Side-chain changes in a minibinder against the probable Fe(2+)-trafficking protein

The starting design is an 89-residue helical minibinder, modelled against the probable Fe(2+)-trafficking protein.

Target sequence: MTRTVLCRKYKEELPGLERPPYPGAKGEDIYNHVSQQAWGDWQKHQTLLINERRLNMMNAEDRKFLQGEMDKYLSGEEYAKADGYVPPAE

Starting design: SYILKLIRMAADRFREEFEKNKDLEQLSGELLQFVMFIFDEIEKNPGEISKKIEKKLEKAFKKFQKNPEDKESVEEFIDKLEEIAEEED

Modelled complex:
Amino acid sequence: MTRTVLCRKYKEELPGLERPPYPGAKGEDIYNHVSQQAWGDWQKHQTLLINERRLNMMNAEDRKFLQGEMDKYLSGEEYAKADGYVPPAE
Amino acid sequence: SYILKLIRMAADRFREEFEKNKDLEQLSGELLQFVMFIFDEIEKNPGEISKKIEKKLEKAFKKFQKNPEDKESVEEFIDKLEEIAEEED
Repeated sequence: MTRTVLCRKYKEELPGLERPPYPGAKGEDIYNHVSQQAWGDWQKHQTLLINERRLNMMNAEDRKFLQGEMDKYLSGEEYAKADGYVPPAE
Repeated sequence: SYILKLIRMAADRFREEFEKNKDLEQLSGELLQFVMFIFDEIEKNPGEISKKIEKKLEKAFKKFQKNPEDKESVEEFIDKLEEIAEEED
């Protein structure tokens, strides 16, 4: 049985990552508080966001924007991120 | 150097995951995230790596971003990370 974490996004014990996604405090935070499912869902959302906003990840401001969106997405603050709009299909 | 160690960590990890045939969409997204972390660390640690190395990483990352969910593009980027990690060692 894989390790589990209390997933910050989905508010339940779910399988966690095998290792931090990258080193440092942020990587450790994700490792301890973000499920495999939430992390995978973010990867899909990240791709859509990059394409929709035409982000250039070589640009520090675009990286900061994406990091802020990641923090909001993984925290479960979906209504604030959606600008009061409830996404369909969720 | 610290930055070169990060680049080697990314190269080794994503080579392993690539050869294990991990889900390409997830691998690509995680690779993107790891390299974004590396660029943030480069900005926090100016002069830690040469401009030559920094530009090689930038060029490779820009090319990867053009087609990030393509298997050849992912493999090529991993190849470049491995190459870069060995140049200053």

The binder's first helix lies along a proline-rich target loop, from Arg19 to Pro23. Its second helix runs across the site, meeting the target's Tyr22 and Pro23 as well as helical residues including Trp39, Gln46 and Arg63. Its third helix covers Met57 and Met58 in another target loop. All structures and outcomes here are computed, and none comes from an experiment. Each design is made from, and compared with, the best one so far, which I call the incumbent.

1. Mutant F61R; predicted target binding is diminished. In binder helix 3, Phe61 rests against the target's Met57 and Met58, whereas arginine keeps only Met57. Further away, binder Glu30 loses its hold on target Trp39. Methionine pairs well with aromatic rings, so a flexible, charged side chain is probably a poor substitute on this greasy patch.

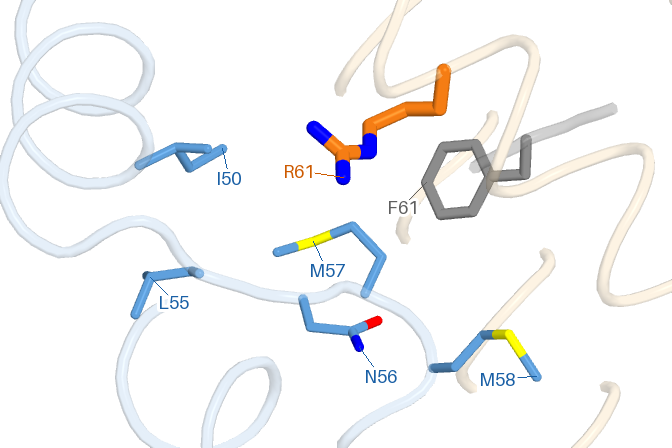
F61R near target Met57 and Met58, with the old side chain in gray, the new one in orange and target residues in blue. Each close-up shows one of several predicted models, with close polar atoms joined by dashes; a bond that most other predictions lack is treated as absent in the text.

2. The L6D variant is predicted to leave this binder less able to bind the target. Leu6, in helix 1, sits against target Pro23, which aspartate hardly reaches. Binder Met9 also loses Pro23, and binder Arg13 loses its hydrogen bond to the target's Pro20 backbone. A short carboxylate beside a nonpolar ring seems to loosen the neighbouring contacts too.

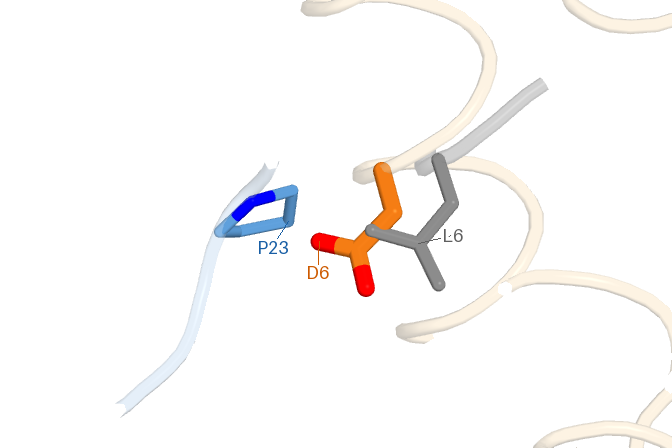
L6D beside target Pro23.

3. The computed outcome of E58D for engagement of the target is no change. Either acid at this helix 3 position contacts target Met58, so the extra methylene of glutamate appears unnecessary. Binder Gln65 gains a hydrogen bond to target Asn56 without evident benefit, and the starting design remains the incumbent.

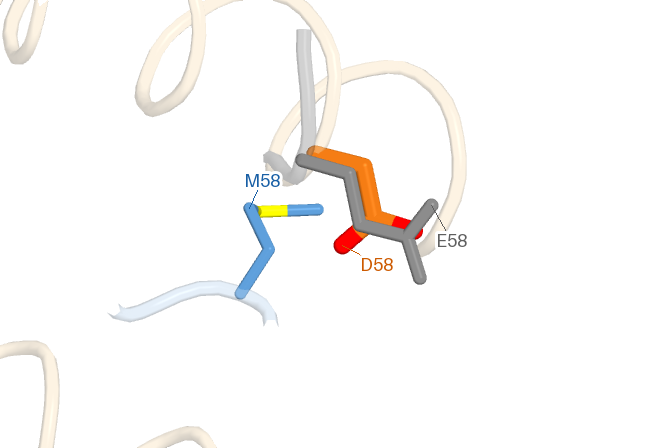
E58D beside target Met58.

4. A10Y with E25R is a predicted loss for binding. Neither original residue has a steady target contact. The new Tyr10 reaches target Tyr22 and Pro23, but binder Phe34 loses Tyr22 and Met9 loses Pro23, which suggests crowding. Meanwhile Arg25 brings a positive charge against target Lys44. Bulk, repulsion or both could be responsible.

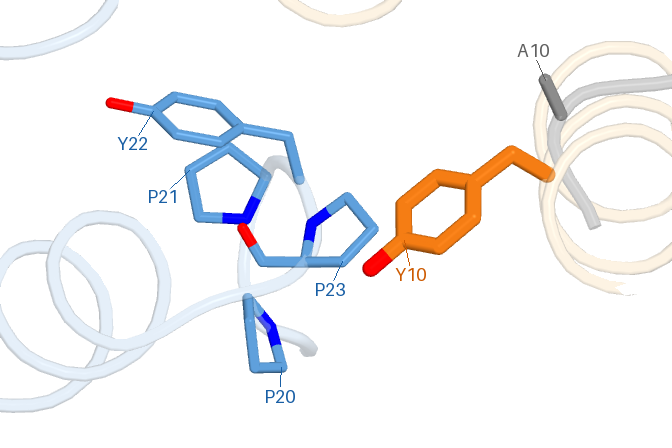
A10Y with the target loop from Pro20 to Pro23.

5. Mutant F61Y; modelled target binding is preserved. Tyrosine keeps the contacts with target Met57 and Met58 and hydrogen bonds to the Met57 backbone, while binder Gln65 gives up its own bond there. Set beside the arginine result, this suggests that the aromatic ring is what matters, with the hydroxyl merely exchanging one polar contact for another.

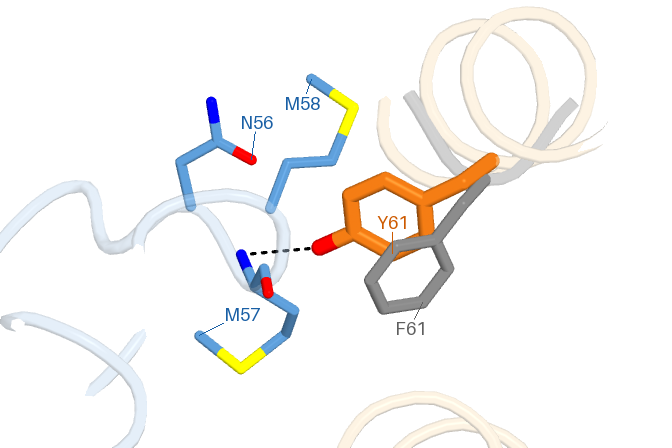
F61Y with target Asn56, Met57 and Met58.

6. The variant carrying E30D and F37S is expected to be less able to bind the target. Both changes lie in helix 2. Asp30 retains the hydrogen bond to target Trp39, but loses glutamate's packing against that ring and the backbone hydrogen bond with target Gln43. Ser37 only grazes target Tyr22, where phenylalanine covers both Tyr22 and Pro23. Each change gives up packing, so neither can be singled out.

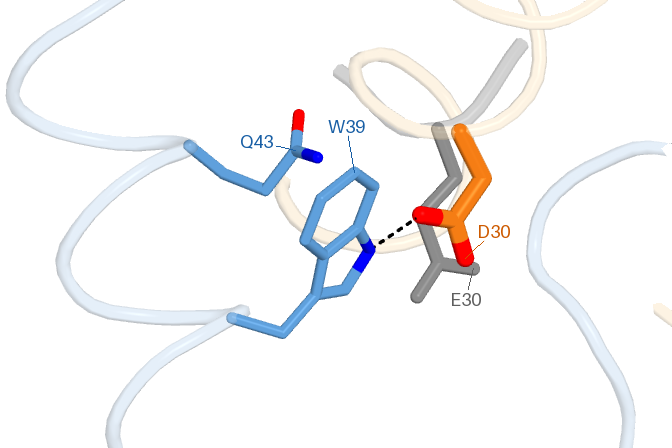
E30D with target Trp39 and Gln43.

7. The predicted outcome of F37D for engagement of the target is a loss. Aspartate still meets target Tyr22 and finds a hydrogen bond to target Gln67, but the Pro23 contact disappears. Binder Leu32 also parts from target Met57. With position 37 changed alone, the likely lesson is that a new polar bond cannot replace a ring lying against proline.

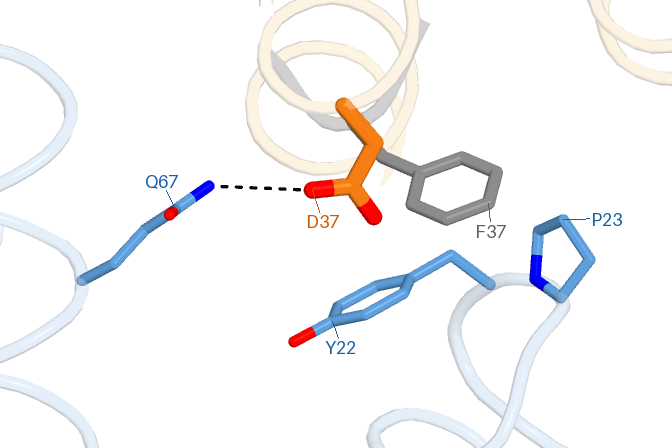
F37D with target Tyr22, Pro23 and Gln67.

8. E30M with E43W is a large loss for predicted binding. Met30 cannot reproduce glutamate's hydrogen bond to target Trp39 and only skims that residue and Gln43. Further along helix 2, Trp43 forfeits the salt bridge to target Arg63 and finds little to lean on. Binder Leu32 and Gln33 lose packing as well, so the damage appears to spread along the helix, though the share due to each change is unknown.

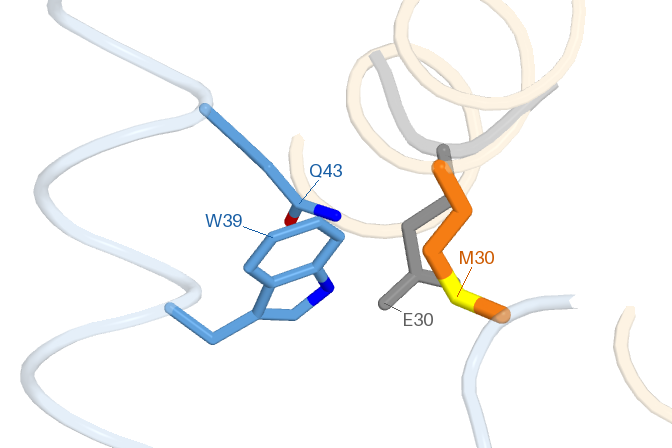
E30M with target Trp39 and Gln43.

9. Mutant E16Q; computed target binding is preserved. Glu16, in helix 1, forms a salt bridge with target Arg19, while glutamine makes no lasting target contact. The bridge seems dispensable, perhaps because binder Glu17 pairs with the same arginine.

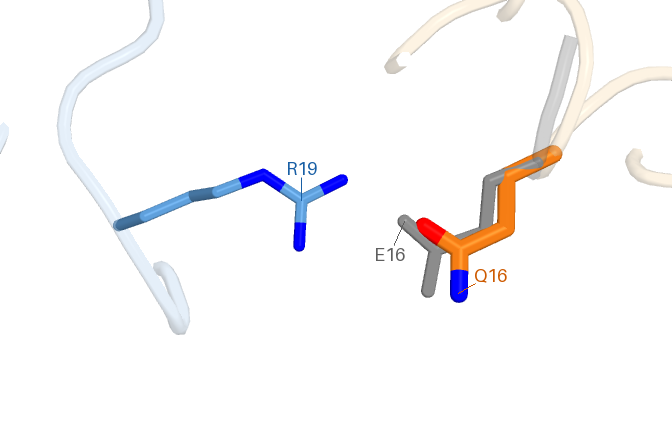
E16Q beside target Arg19.

10. The R13K and F34I variant is predicted to leave the binder less able to bind. Arg13 lies against target Arg19, despite their like charges, and hydrogen bonds to the backbone of Pro20 and Pro21. Lysine, lacking the broad guanidinium group, holds none of this. Ile34 largely loses phenylalanine's contact with the same loop, and the binder's salt bridges to Arg19 vanish too. Either change could account for the looser fit.

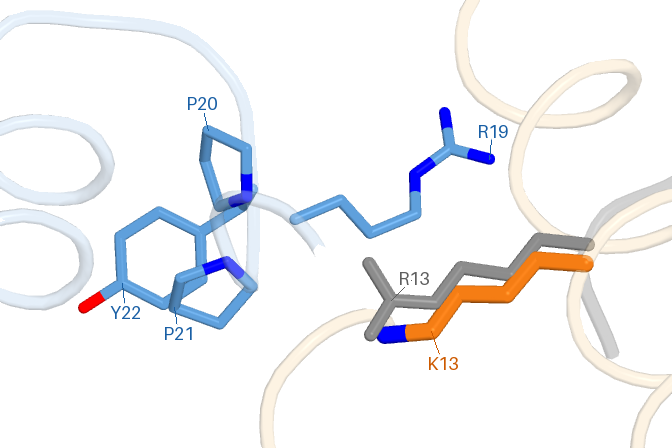
R13K with the target loop from Arg19 to Tyr22.

11. The modelled outcome of K5R with F37Y for target engagement is no change. Position 5, in helix 1, has no steady contact as either lysine or arginine. Tyr37 covers target Tyr22 and Pro23 as phenylalanine does. Together with the serine and aspartate designs, this points to a preference for an aromatic ring.

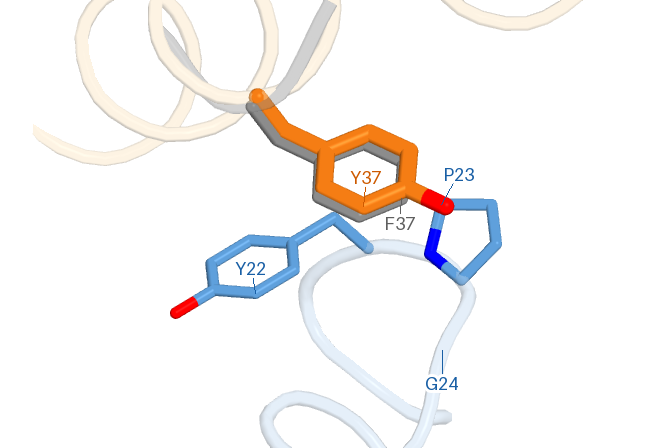
F37Y with target Tyr22, Pro23 and Gly24.

12. E43V is predicted to be binding-neutral. Valine gives up the salt bridge to target Arg63 and scarcely reaches that side chain. Binder Asp40, already a charge partner for Arg63, now also nestles against it, which may be why the acid at 43 is not missed.

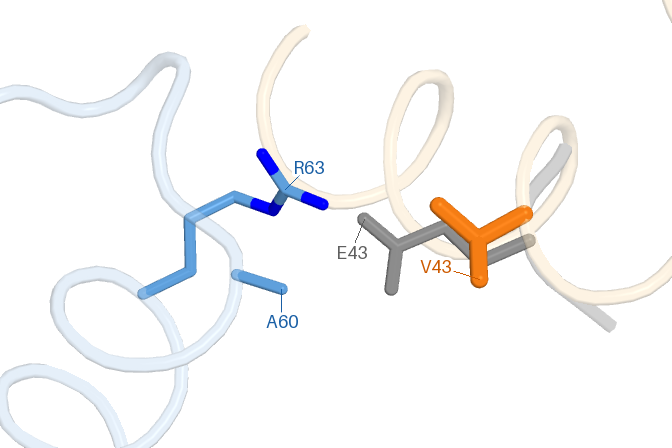
E43V with target Ala60 and Arg63.

13. Double mutant E17F and L32V; predicted target binding is preserved. Phe17 drops the salt bridge to target Arg19 and makes no steady contact in return. Leu32 rests against target Met57, whereas the shorter valine only brushes it, along with Gln46 and Ile50. Neither original contact looks essential in this setting.

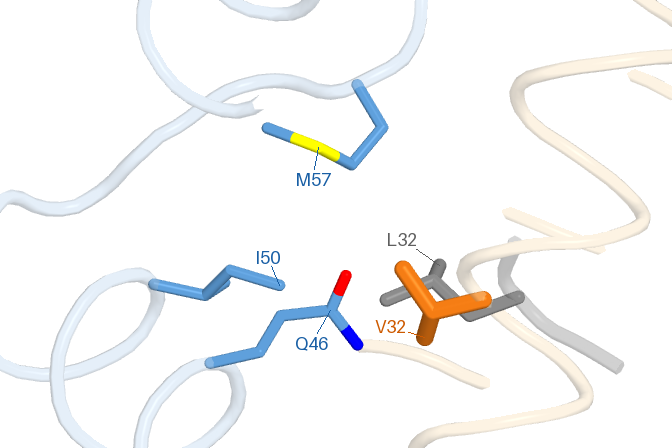
L32V with target Gln46, Ile50 and Met57.

14. The E43L variant is expected to leave this binder just as able to bind the target. Leucine trades the salt bridge for glancing contact with target Ala60 and Arg63. Since valine is tolerated too, losing that bridge is unlikely by itself to explain design 8. Suspicion shifts to E30M, although the bulk of tryptophan remains a possible cause.

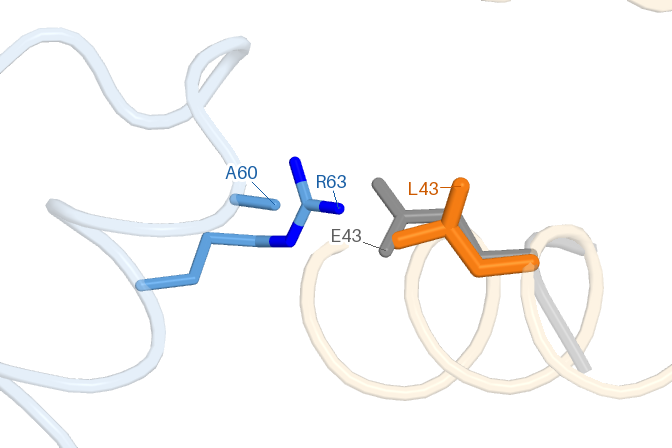
E43L with target Ala60 and Arg63.

15. The computed outcome of E17R for engagement of the target is no change. Reversing the charge removes the salt bridge with target Arg19, and the two arginines hardly meet. A long, flexible side chain can presumably turn away and escape most of the repulsion.

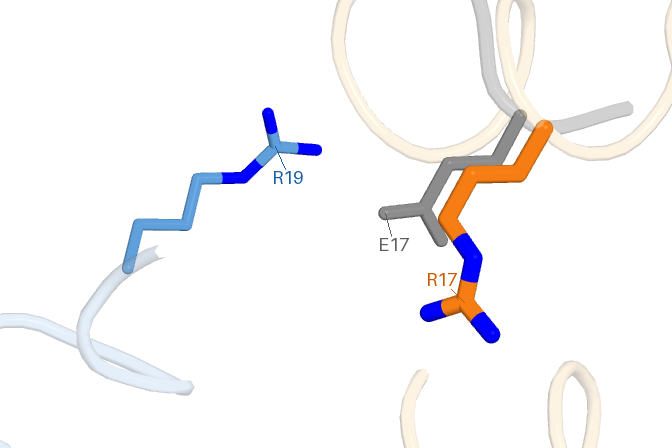
E17R beside target Arg19.

16. F37Y with E76D is binding-neutral in the prediction. Tyr37 again keeps the ring contacts with target Tyr22 and Pro23, this time adding a hydrogen bond to the Pro23 backbone with no apparent reward. Position 76, in helix 4, has no steady target contact before or after. The incumbent is still the starting design.

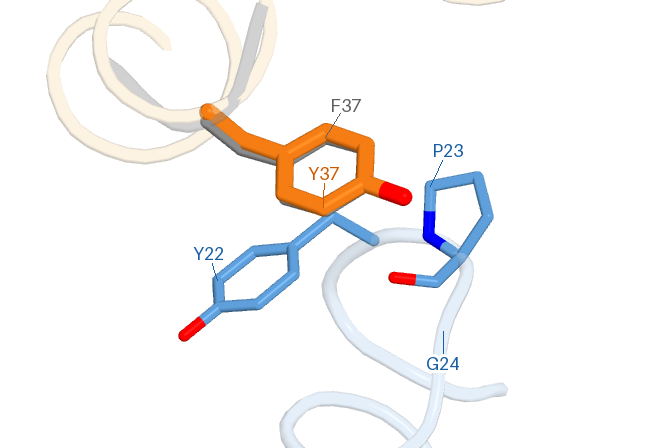
F37Y beside the target stretch from Tyr22 to Gly24.

17. Double mutant E17D and E58R; predicted target binding is enhanced. Asp17 keeps the salt bridge to target Arg19, while binder Glu16 loses its own. Arg58 contacts target Met58 as glutamate does, but sits near the like-charged target Arg63. Binder Gln65 gains a hydrogen bond to target Asn56, although that also appears in the neutral design 3. The contacts do not clearly explain the gain, and neither change can take sole credit. Both are carried forward in the new incumbent.

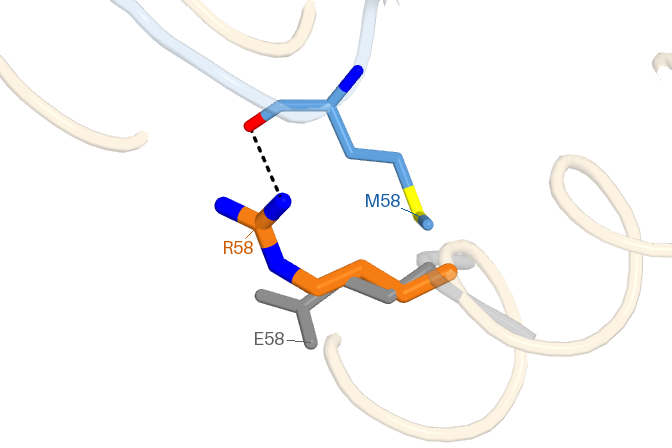
E58R beside target Met58.

18. The F39L variant is predicted to leave this binder better able to bind the target. In the incumbent, Phe39 of helix 2 touches target Met58 and Arg63. Leucine keeps only Arg63, and the bond from binder Gln65 to target Asn56 goes. Losing contacts does not explain an improvement, though a smaller hydrophobic side chain may fit more comfortably here. The change is kept.

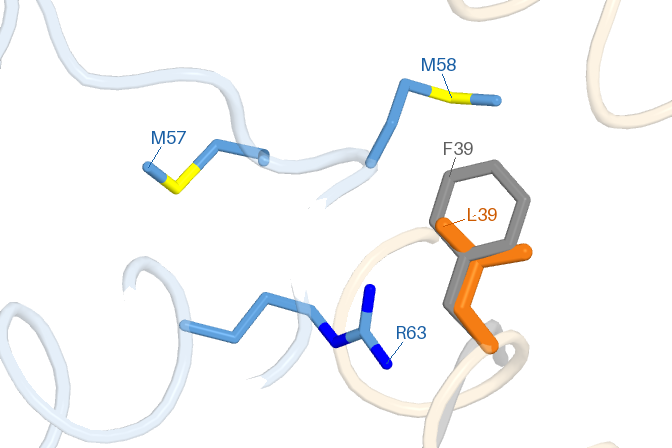
F39L with target Met57, Met58 and Arg63.

The best design overall combines E17D, F39L and E58R. It is predicted to bind better than the starting design, and its interface is modelled with confidence.

Final design: SYILKLIRMAADRFREDFEKNKDLEQLSGELLQFVMFILDEIEKNPGEISKKIEKKLRKAFKKFQKNPEDKESVEEFIDKLEEIAEEED

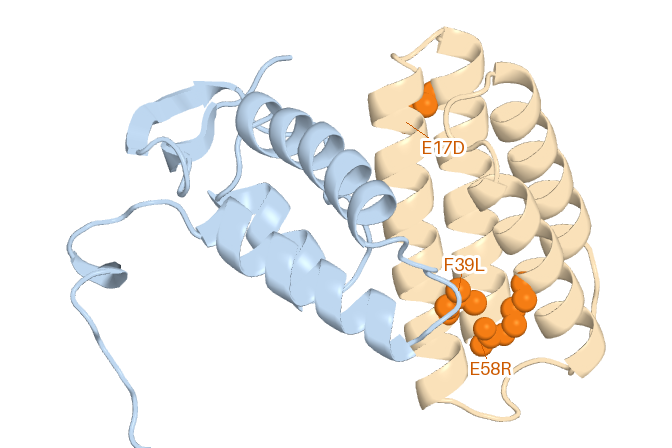
The whole final complex, with the target in pale blue, the binder in pale orange and side chains that differ from the start as orange spheres.

So what does this target want? The predictions favor nonpolar cover for its Tyr22 and Pro23, supplied by binder Leu6, Met9, Phe34 and either phenylalanine or tyrosine at 37. They also favor an aromatic ring at binder position 61, over target Met57 and Met58. Single changes support the choices at 6, 37 and 61. Binder Arg13, bonding to the proline loop's backbone, and Glu30, against target Trp39, look worth keeping as well, though the evidence for them and for Phe34 comes from paired changes.

Binder Gln33, Met36 and Asp40 contact the target's helices in both the starting and final models, but their importance is untested. The salt bridges from binder positions 16, 17 and 43 each appear expendable when another acid remains nearby. The best predicted combination has aspartate at 17 together with arginine at 58 and, on that background, leucine at 39.

The predictions argue against acids at binder positions 6 and 37 and against arginine at 61. More tentatively, they disfavor bulk at 10 combined with a positive charge facing target Lys44, and shortening or replacing Glu30. Overall they favor keeping the proline and methionine patches covered over adding hydrogen bonds around them.